Researcher: The target is a transcriptional regulator from an unclassified Streptomyces: MVGDGHQGALGKDGRLGQHSVERATQLRQALLAAGFAPAYPQTRLDDPRLEPIRSALERILHGHLPYPAVVVDRLGDLVSANAAFHRLIAGADPSLLLAPMSVPRVLLHPQGLAPRIVNLDEWAWHIIERLRAESARNPDARLQSLVCELLDLAPPRPRESPDHLGLAVPLRLRAHDPADTRELTLVTTLAHFGTAVDVTIAELRLEAFLPADEGTGAMLAELVES

The starting nanobody is: QVQLVESGGGLVQAGGSLRLSCAASGRSISTYNMGWFRQAPGKEREFVAAIVRDGDVTYYADSVKGRFTISRDNAKNTVYLQMNSLKPEDTAVYYCAAGTSLAGIVEEEEYDYWGQGTQVTVSS

This is the structural model for those sequences.
């Protein structure tokens, strides 16, 4: 567990205090005893010194077009997205898009994507279990609060555990237009930035929504061609 | 780098319509999220509508859904806000804005370029 103890002091967006870590030797020793790694640099993503990194992330996301992709932090809050992600969540209530925008909330909220998810029970529990695992590795009150919120929104856990042959749980979506009876089937991937030494950067995740079949791929390409 | 000039505001009776225009120069609007915001006297500026860059996905504040339509014409480098069924509470200065962040489409803080605004007044 030692190497998994990266503790990002996320959420200190100009606020005073908190676990912040006051650089005092005693506090640092307490954090190390709780399983946190030695102090790595922790730079806010809006810091002007990180502009080249933000630009690189935007280029990576653009390169996923026509497929939706996002970069999120450890809590699932949106750091950056491509335009196809907005096509994916089209129709979402703007109240869900206020900063910090929680991608899990937008996907699972009744005013967001949830009404379009054909396998919502399976998908919701896939998301919830992923967040619970993150909370167990790196406890955070905000993450715990999000998990509780999502549990209240989610359907009951599926009675059977579908066998996806070890693959990721697919996201099955109805089209945004109710008159369109076509269904998208997406496989989601989650990637980490494995060479980063900055704790904030190391905790970023790239999530891509890739077509599971040629029909879904063609449908996504049609939206770009429109 | 991009300059935005709004036009089309004015006085209109309740139930009427106006079309606001936002002419852009300096850069193509196709590379920006374009948004409309408004500020009523004594109130904070609030989100009205946005159209996402690299496509035509739109978002609307609940207070204007079904009545207002944002659109753009890349050939004319212009964004429009068609406002129908106007109400006295729509009275405000309307601002056109441009930004590049796909993370903060509805957040005024994520828009870097702003017009000077155009007054819309809806009489009872």
């Amino acid at each position: 567990m030692v190497g998994d103890g990266h503790q990002g002091a996320l959420g200190k967006d100009g606020r005073l205090g908190q676990h912040s870590v006051e650089r005092a030797t005693q506090l640092r020793q307490a954090l190390l005893a709780a399983g946190f790694a030695p102090a790595y640099p922790q730079t806010r993503l809006d810091d002007p010194r990180l502009e080249p990194i933000r630009s690189a992330l935007e280029r990576i996301l653009h390169g996923h077009l026509p497929y939706p992709a996002v970069v999120v932090d450890r809590l699932g809050d949106l750091v950056s997205a491509n335009a196809a992600f907005h096509r994916l969540i089209a129709g979402a209530d703007p109240s869900l898009l206020l900063a910090p925008m929680s991608v899990p909330r937008v996907l699972l909220h009744p005013q967001g994507l949830a009404p379009r998810i054909v396998n919502l029970d399976e998908w919701a529990w896939h998301i919830i279990e992923r967040l619970r695992a993150e909370s167990a590795r790196n406890p955070d009150a905000r993450l715990q609060s999000l998990v509780c919120e999502l549990l209240d929104l989610a359907p009951p856990r599926p009675r059977e555990s579908p066998d996806h042959l070890g693959l990721a749980v697919p996201l099955r979506l109805r089209a945004h237009d109710p008159a369109d009876t076509r269904e998208l089937t997406l496989v989601t991937t989650l990637a980490h930035f494995g060479t980063a030494v900055d704790v904030t950067i190391a905790e970023l995740r790239l999530e891509a929504f890739l077509p599971a079949d040629e029909g879904t791929g063609a449908m996504l390409a049609e939206l770009v061609e429109s | 780098q991009v300059q935005l000039v709004e036009s089309g505001g004015g006085l209109v009776q309740a139930g009427g319509s106006l079309r606001l225009s936002c002419a852009a120069s300096g850069r193509s609007i196709s590379t920006y999220n374009m948004g409309w915001f408004r500020q009523a006297p004594g109130k904070e500026r609030e989100f009205v509508a946005a159209i996402v860059r690299d496509g035509d996905v739109t978002y609307y504040a609940d207070s204007v859904k079904g009545r207002f339509t944002i659109s753009r014409d890349n050939a004319k480098n212009t964004v429009y806000l068609q406002m129908n069924s106007l109400k006295p509470e729509d009275t405000a200065v309307y601002y056109c804005a441009a930004g590049t962040s796909l993370a903060g489409i509805v957040e005024e803080e994520e828009y870097d370029y702003w017009g000077q605004g155009t007054q819309v007044t809806v009489s009872s």

Modeller: All structures and changes in binding here are computed predictions, unconfirmed by measurement.

Researcher: With each chain numbered sequentially, what happens when the nanobody has serine in place of Gly55, glycine in place of Ile105 and aspartate in place of Glu107?

Modeller: Gly55 in CDR2 grazes target Arg87. In CDR3, Ile105 rests on target His86, while Glu107 touches target Leu98 and Ala99, hydrogen-bonding to the latter's backbone. This design is predicted to bind far worse, with no reliable pose. Stripping a side chain from beside His86 may contribute, but the three effects cannot be separated.

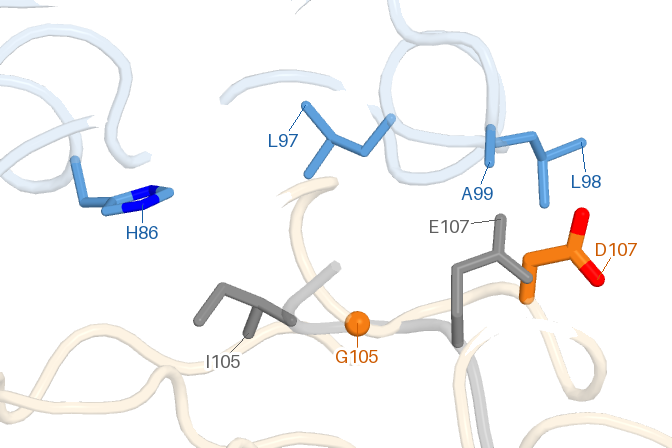
Aspartate in place of Glu107 and glycine in place of Ile105, with old side chains gray, new ones orange, and target His86, Leu97, Leu98 and Ala99 blue. Throughout, dashed lines are the polar contacts of just the one model drawn; the text goes by what most predictions agree on, which may be fewer bonds.

Researcher: Back on the starting design, what about isoleucine in place of Val52?

Modeller: This CDR2 valine leans against target His86. The modelled interface improves, making this the best design so far. Isoleucine has no consistent target contact here, so the contacts leave the gain unexplained.

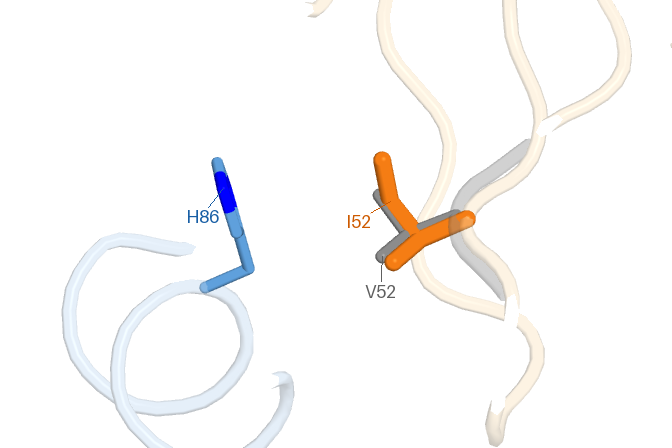
Isoleucine in place of Val52, with target His86.

Researcher: Keeping Ile52, what does serine in place of Tyr59 do?

Modeller: Tyr59 in CDR2 lies against target His86 and Leu97 and hydrogen-bonds to the histidine. The predicted loss is large, and no dependable pose emerges. Serine keeps a hydroxyl but probably lacks the ring's reach and surface.

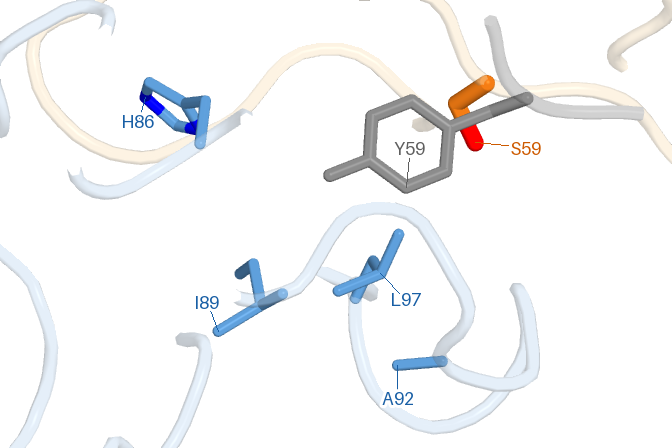
Serine in place of Tyr59, with target His86 and Leu97.

Researcher: And phenylalanine in place of Gly55, threonine in place of Tyr59 and arginine in place of Leu102?

Modeller: Gly55 skims target Arg87, and Tyr59 spans target His86 and Leu97. Leu102 in CDR3 touches target Ala81, Asn82 and His86, with a backbone hydrogen bond to that histidine. The modelled interaction gets much weaker, leaving the pose uncertain. Losing the tyrosine could suffice, though added bulk or charge may also matter.

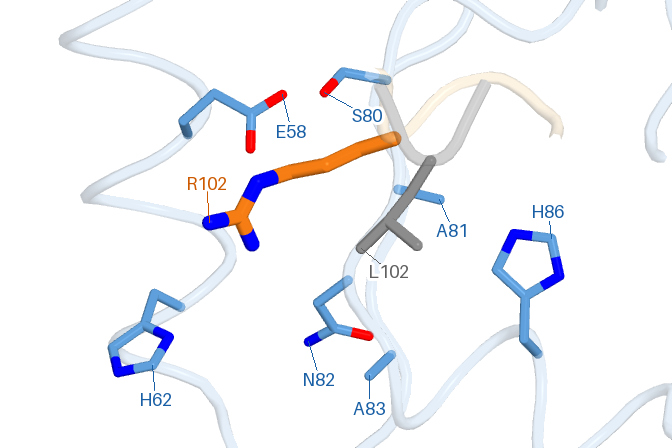
Arginine in place of Leu102, overlaid on the earlier pose, with target Ala81, Asn82 and His86.

Researcher: How does glycine in place of Tyr59 fare?

Modeller: It removes the side chain that meets target His86 and Leu97. The predicted effect is strongly negative, so Tyr59 stays. The nanobody cannot be placed reliably, again suggesting that the ring helps anchor it.

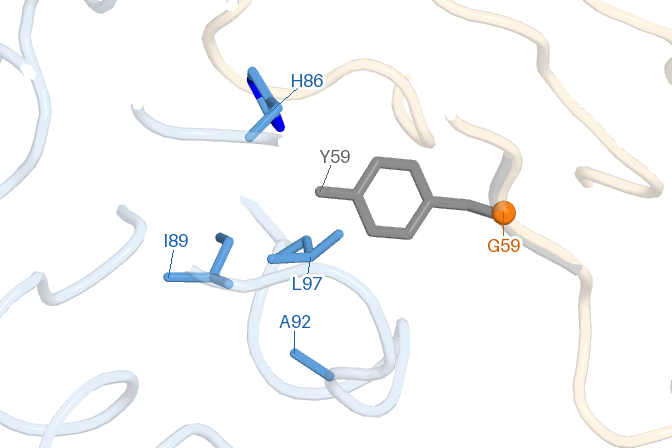
Glycine in place of Tyr59, overlaid on the earlier pose, with target His86 and Leu97.

Researcher: What about arginine in place of Asp54?

Modeller: Asp54 in CDR2 makes a backbone hydrogen bond to target Arg87. The modelled interface deteriorates sharply, without a trustworthy pose, and Asp54 stays. A long, positive side chain may sit poorly near the target's arginine.

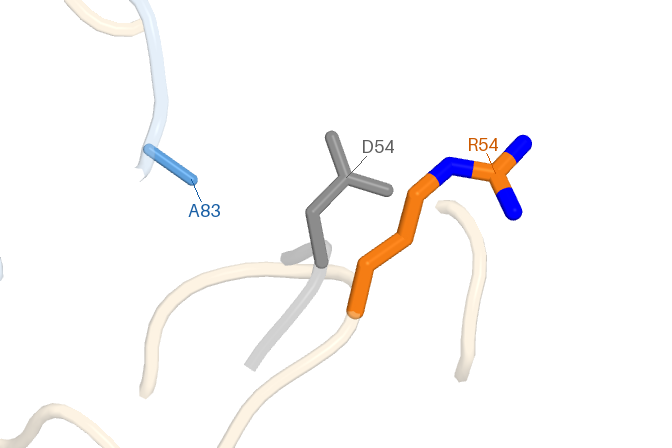
Arginine in place of Asp54, overlaid on the earlier pose, with target Ala83.

Researcher: And methionine in place of Glu109?

Modeller: This CDR3 glutamate has no lasting contact with the target. Predicted binding is essentially unchanged, and the mutation is not kept. Methionine finds no steady partner either, which probably explains the indifference.

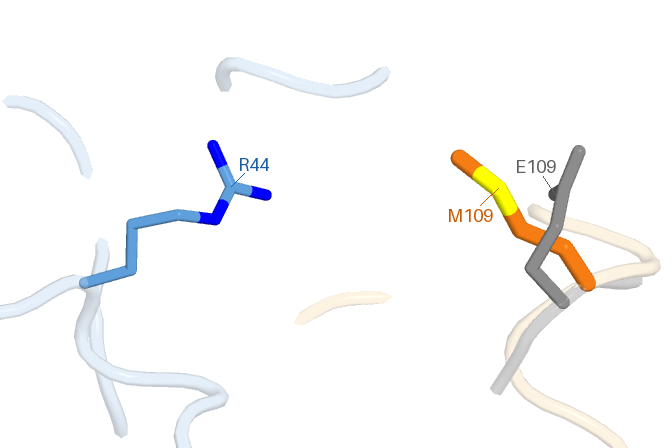
Methionine in place of Glu109, with target Arg44.

Researcher: Next door, what does tyrosine in place of Glu110 do?

Modeller: Glu110 also lacks a steady target contact. The design is predicted to bind far better and becomes the best design so far. Tyr110 settles against target Ala99, so its broad ring plausibly extends the interface over nonpolar surface that glutamate leaves unused.

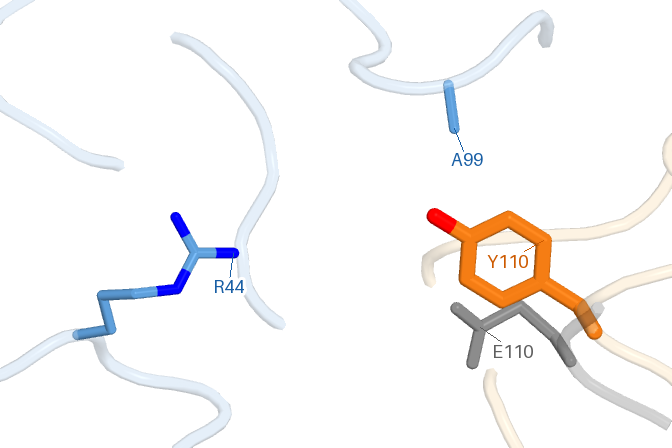
Tyrosine in place of Glu110, with target Arg44 and Ala99.

Researcher: With Ile52 and Tyr110 carried forward, how does tyrosine in place of Asp54 fare?

Modeller: Asp54 still has its backbone hydrogen bond to target Arg87. There is a predicted loss, so aspartate stays. Tyrosine preserves that bond, and the contacts offer no explanation. Since arginine is also disfavored, a small or negative side chain may suit this spot.

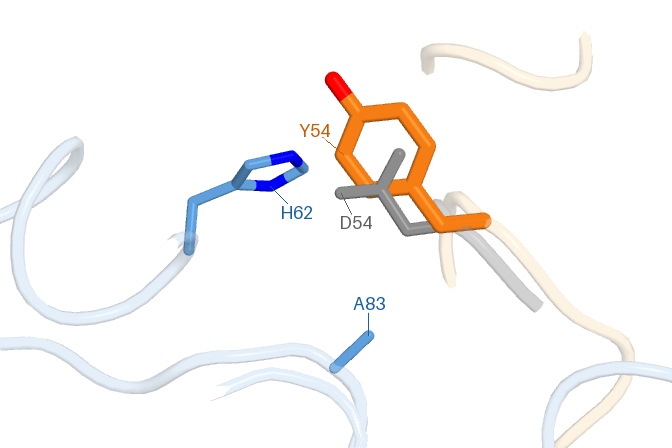
Tyrosine in place of Asp54, with target His62 and Ala83.

Researcher: What about tryptophan in place of Tyr59?

Modeller: The tyrosine touches target His86 and Leu97, hydrogen-bonding to the former. The modelled interaction gets weaker, and the mutation is dropped. Tryptophan keeps that bond and the Leu97 contact and reaches target Ile89, Ala90 and Ala92. However, it no longer lies against His86, and binder Asp54 loses its bond to target Arg87. The larger ring may displace CDR2, costing more than its new contacts supply.

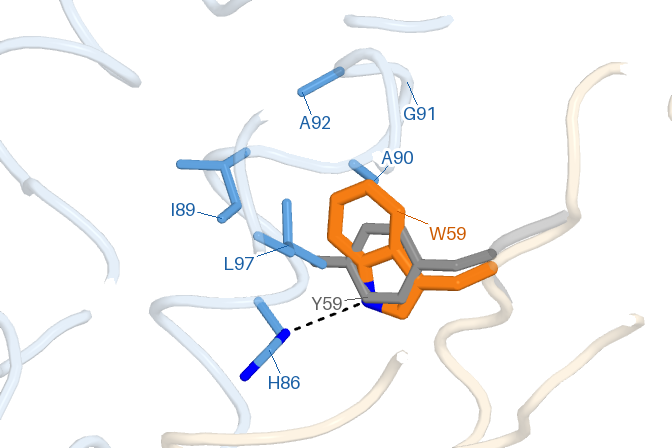
Tryptophan in place of Tyr59, with target His86, Ile89, Ala90, Ala92 and Leu97.

Researcher: What does aspartate in place of Glu107 do alone?

Modeller: Glu107 meets target Leu98 and Ala99 and hydrogen-bonds to the Ala99 backbone. The predicted effect is about neutral, so the best design so far stands. Aspartate retains these contacts, and binder Ile52 now touches target Ala83. Either acid seems long enough to reach the backbone.

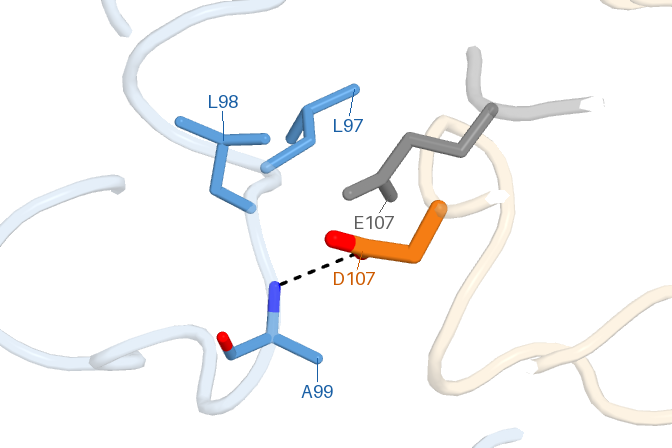
Aspartate in place of Glu107, with target Leu97, Leu98 and Ala99.

Researcher: And lysine in place of Arg53, methionine in place of Ile105 and lysine in place of Glu107?

Modeller: Arg53 in CDR2 brushes target Ala83, Ile105 meets target His86, and Glu107 holds target Leu98 and Ala99. A large predicted loss follows, with no credible pose, and none is kept. Lysine's side chain cannot accept a backbone hydrogen bond as either acid at 107 can, although the other mutations may share responsibility.

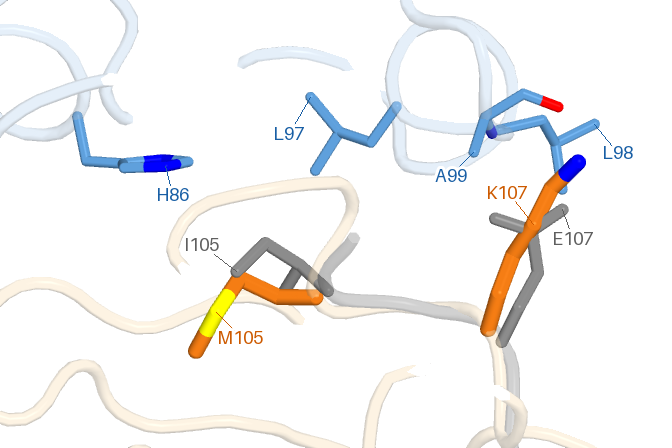
Lysine in place of Glu107 and methionine in place of Ile105, overlaid on the earlier pose, with target His86, Leu98 and Ala99.

Researcher: What about threonine in place of Gly55, tyrosine in place of Leu102 and aspartate in place of Glu107?

Modeller: Gly55 scarcely reaches target Arg87, Leu102 covers target Ala81, Asn82 and His86, and Glu107 meets target Leu98 and Ala99. The modelled interaction gets stronger, and all three join the best design so far. The pose shifts, with Thr55 against target Ala83 and Arg87. Tyr102 keeps leucine's contacts and backbone hydrogen bond while adding Ala83, and Asp107 behaves like glutamate. Because Asp107 alone is about neutral, fuller coverage around Ala83 is a plausible cause, but neither Thr55 nor Tyr102 can be credited individually.

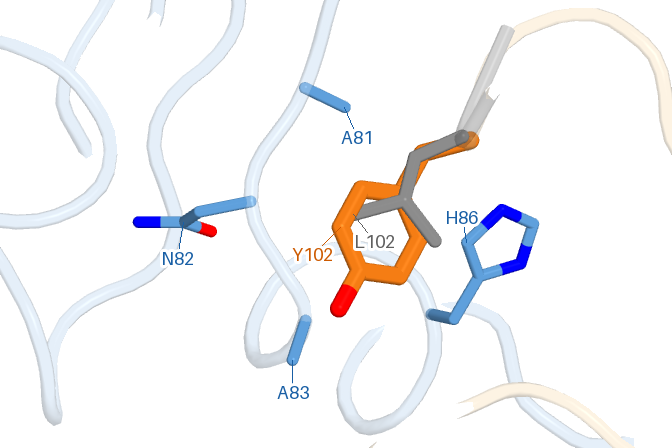
Tyrosine in place of Leu102, with target Ala81, Asn82, Ala83 and His86.

Researcher: From there, how do tyrosine in place of Ile52, isoleucine in place of Tyr59 and methionine in place of Tyr110 fare?

Modeller: Ile52 now touches target His86, Tyr59 bridges target His86 and Leu97, and Tyr110 covers target Ala99. This design is predicted to bind much worse, and its placement is unresolved. Losing both existing rings is a likely cause, perhaps compounded by crowding at 52.

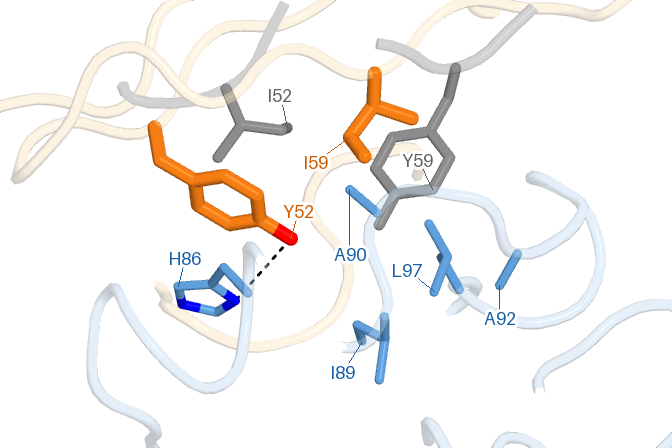
Isoleucine in place of Tyr59 and tyrosine in place of Ile52, with target His86 and Leu97.

Researcher: On the best design so far, what about lysine in place of Val57, phenylalanine in place of Tyr102 and phenylalanine in place of Ala103?

Modeller: Val57 in CDR2 touches target Arg87 and Ala90. In CDR3, Tyr102 lies along target Ala81 to Ala83 and His86, and Ala103 meets target Leu78. The modelled interface deteriorates greatly, with no convincing pose. Repulsion from Arg87, the missing hydroxyl or crowding at Leu78 could each contribute.

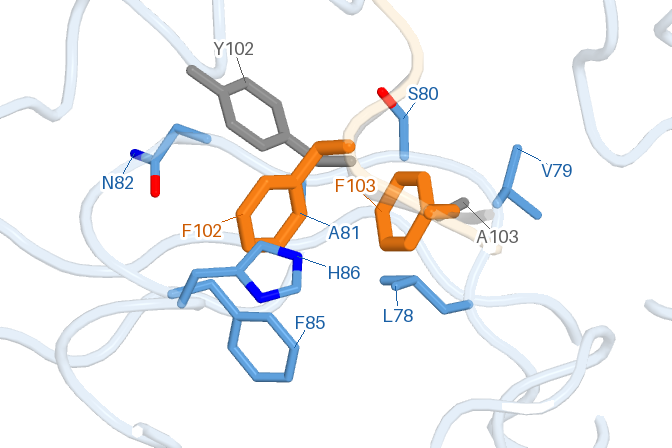
Phenylalanine in place of both Tyr102 and Ala103, overlaid on the earlier pose, with target Leu78, Ala81, Asn82 and His86.

Researcher: Which design is best overall?

Modeller: The one carrying Ile52, Thr55, Tyr102, Asp107 and Tyr110, which has a confidently modelled interface and is predicted to bind far better than the start: QVQLVESGGGLVQAGGSLRLSCAASGRSISTYNMGWFRQAPGKEREFVAAIIRDTDVTYYADSVKGRFTISRDNAKNTVYLQMNSLKPEDTAVYYCAAGTSYAGIVDEEYYDYWGQGTQVTVSS

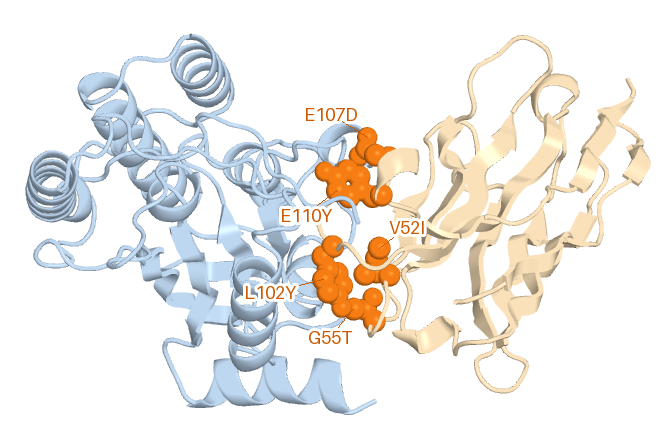
The final complex, with the target pale blue, the binder pale orange and side chains that differ from the start as orange spheres.

Researcher: What does this target want from a binder?

Modeller: The predictions favor surrounding target His86 with aliphatic side chains at binder positions 52 and 105 and tyrosines at 59 and 102. Tyr59 has the clearest support, since both smaller and larger replacements bring predicted losses. Near target Ala83 and Arg87, they favor compact Asp54, Thr55 and Val57, though Thr55 and Tyr102 are supported only in combination.

Along the target loop containing Leu97 to Ala99, the preferred binder offers nonpolar Val106, either acid at 107 and tyrosine at 110, the largest predicted gain from one mutation. Framework Lys65 forms a salt bridge with target Asp93, which also lies near the like-charged binder Asp62, but neither position is tested.

The predictions argue against replacing Tyr59 or putting arginine or tyrosine at 54. More tentatively, because the evidence comes from combined mutations, they discourage positive charge at 57, 102 or 107, large rings at 52, 55 or 103, and giving up Ile105.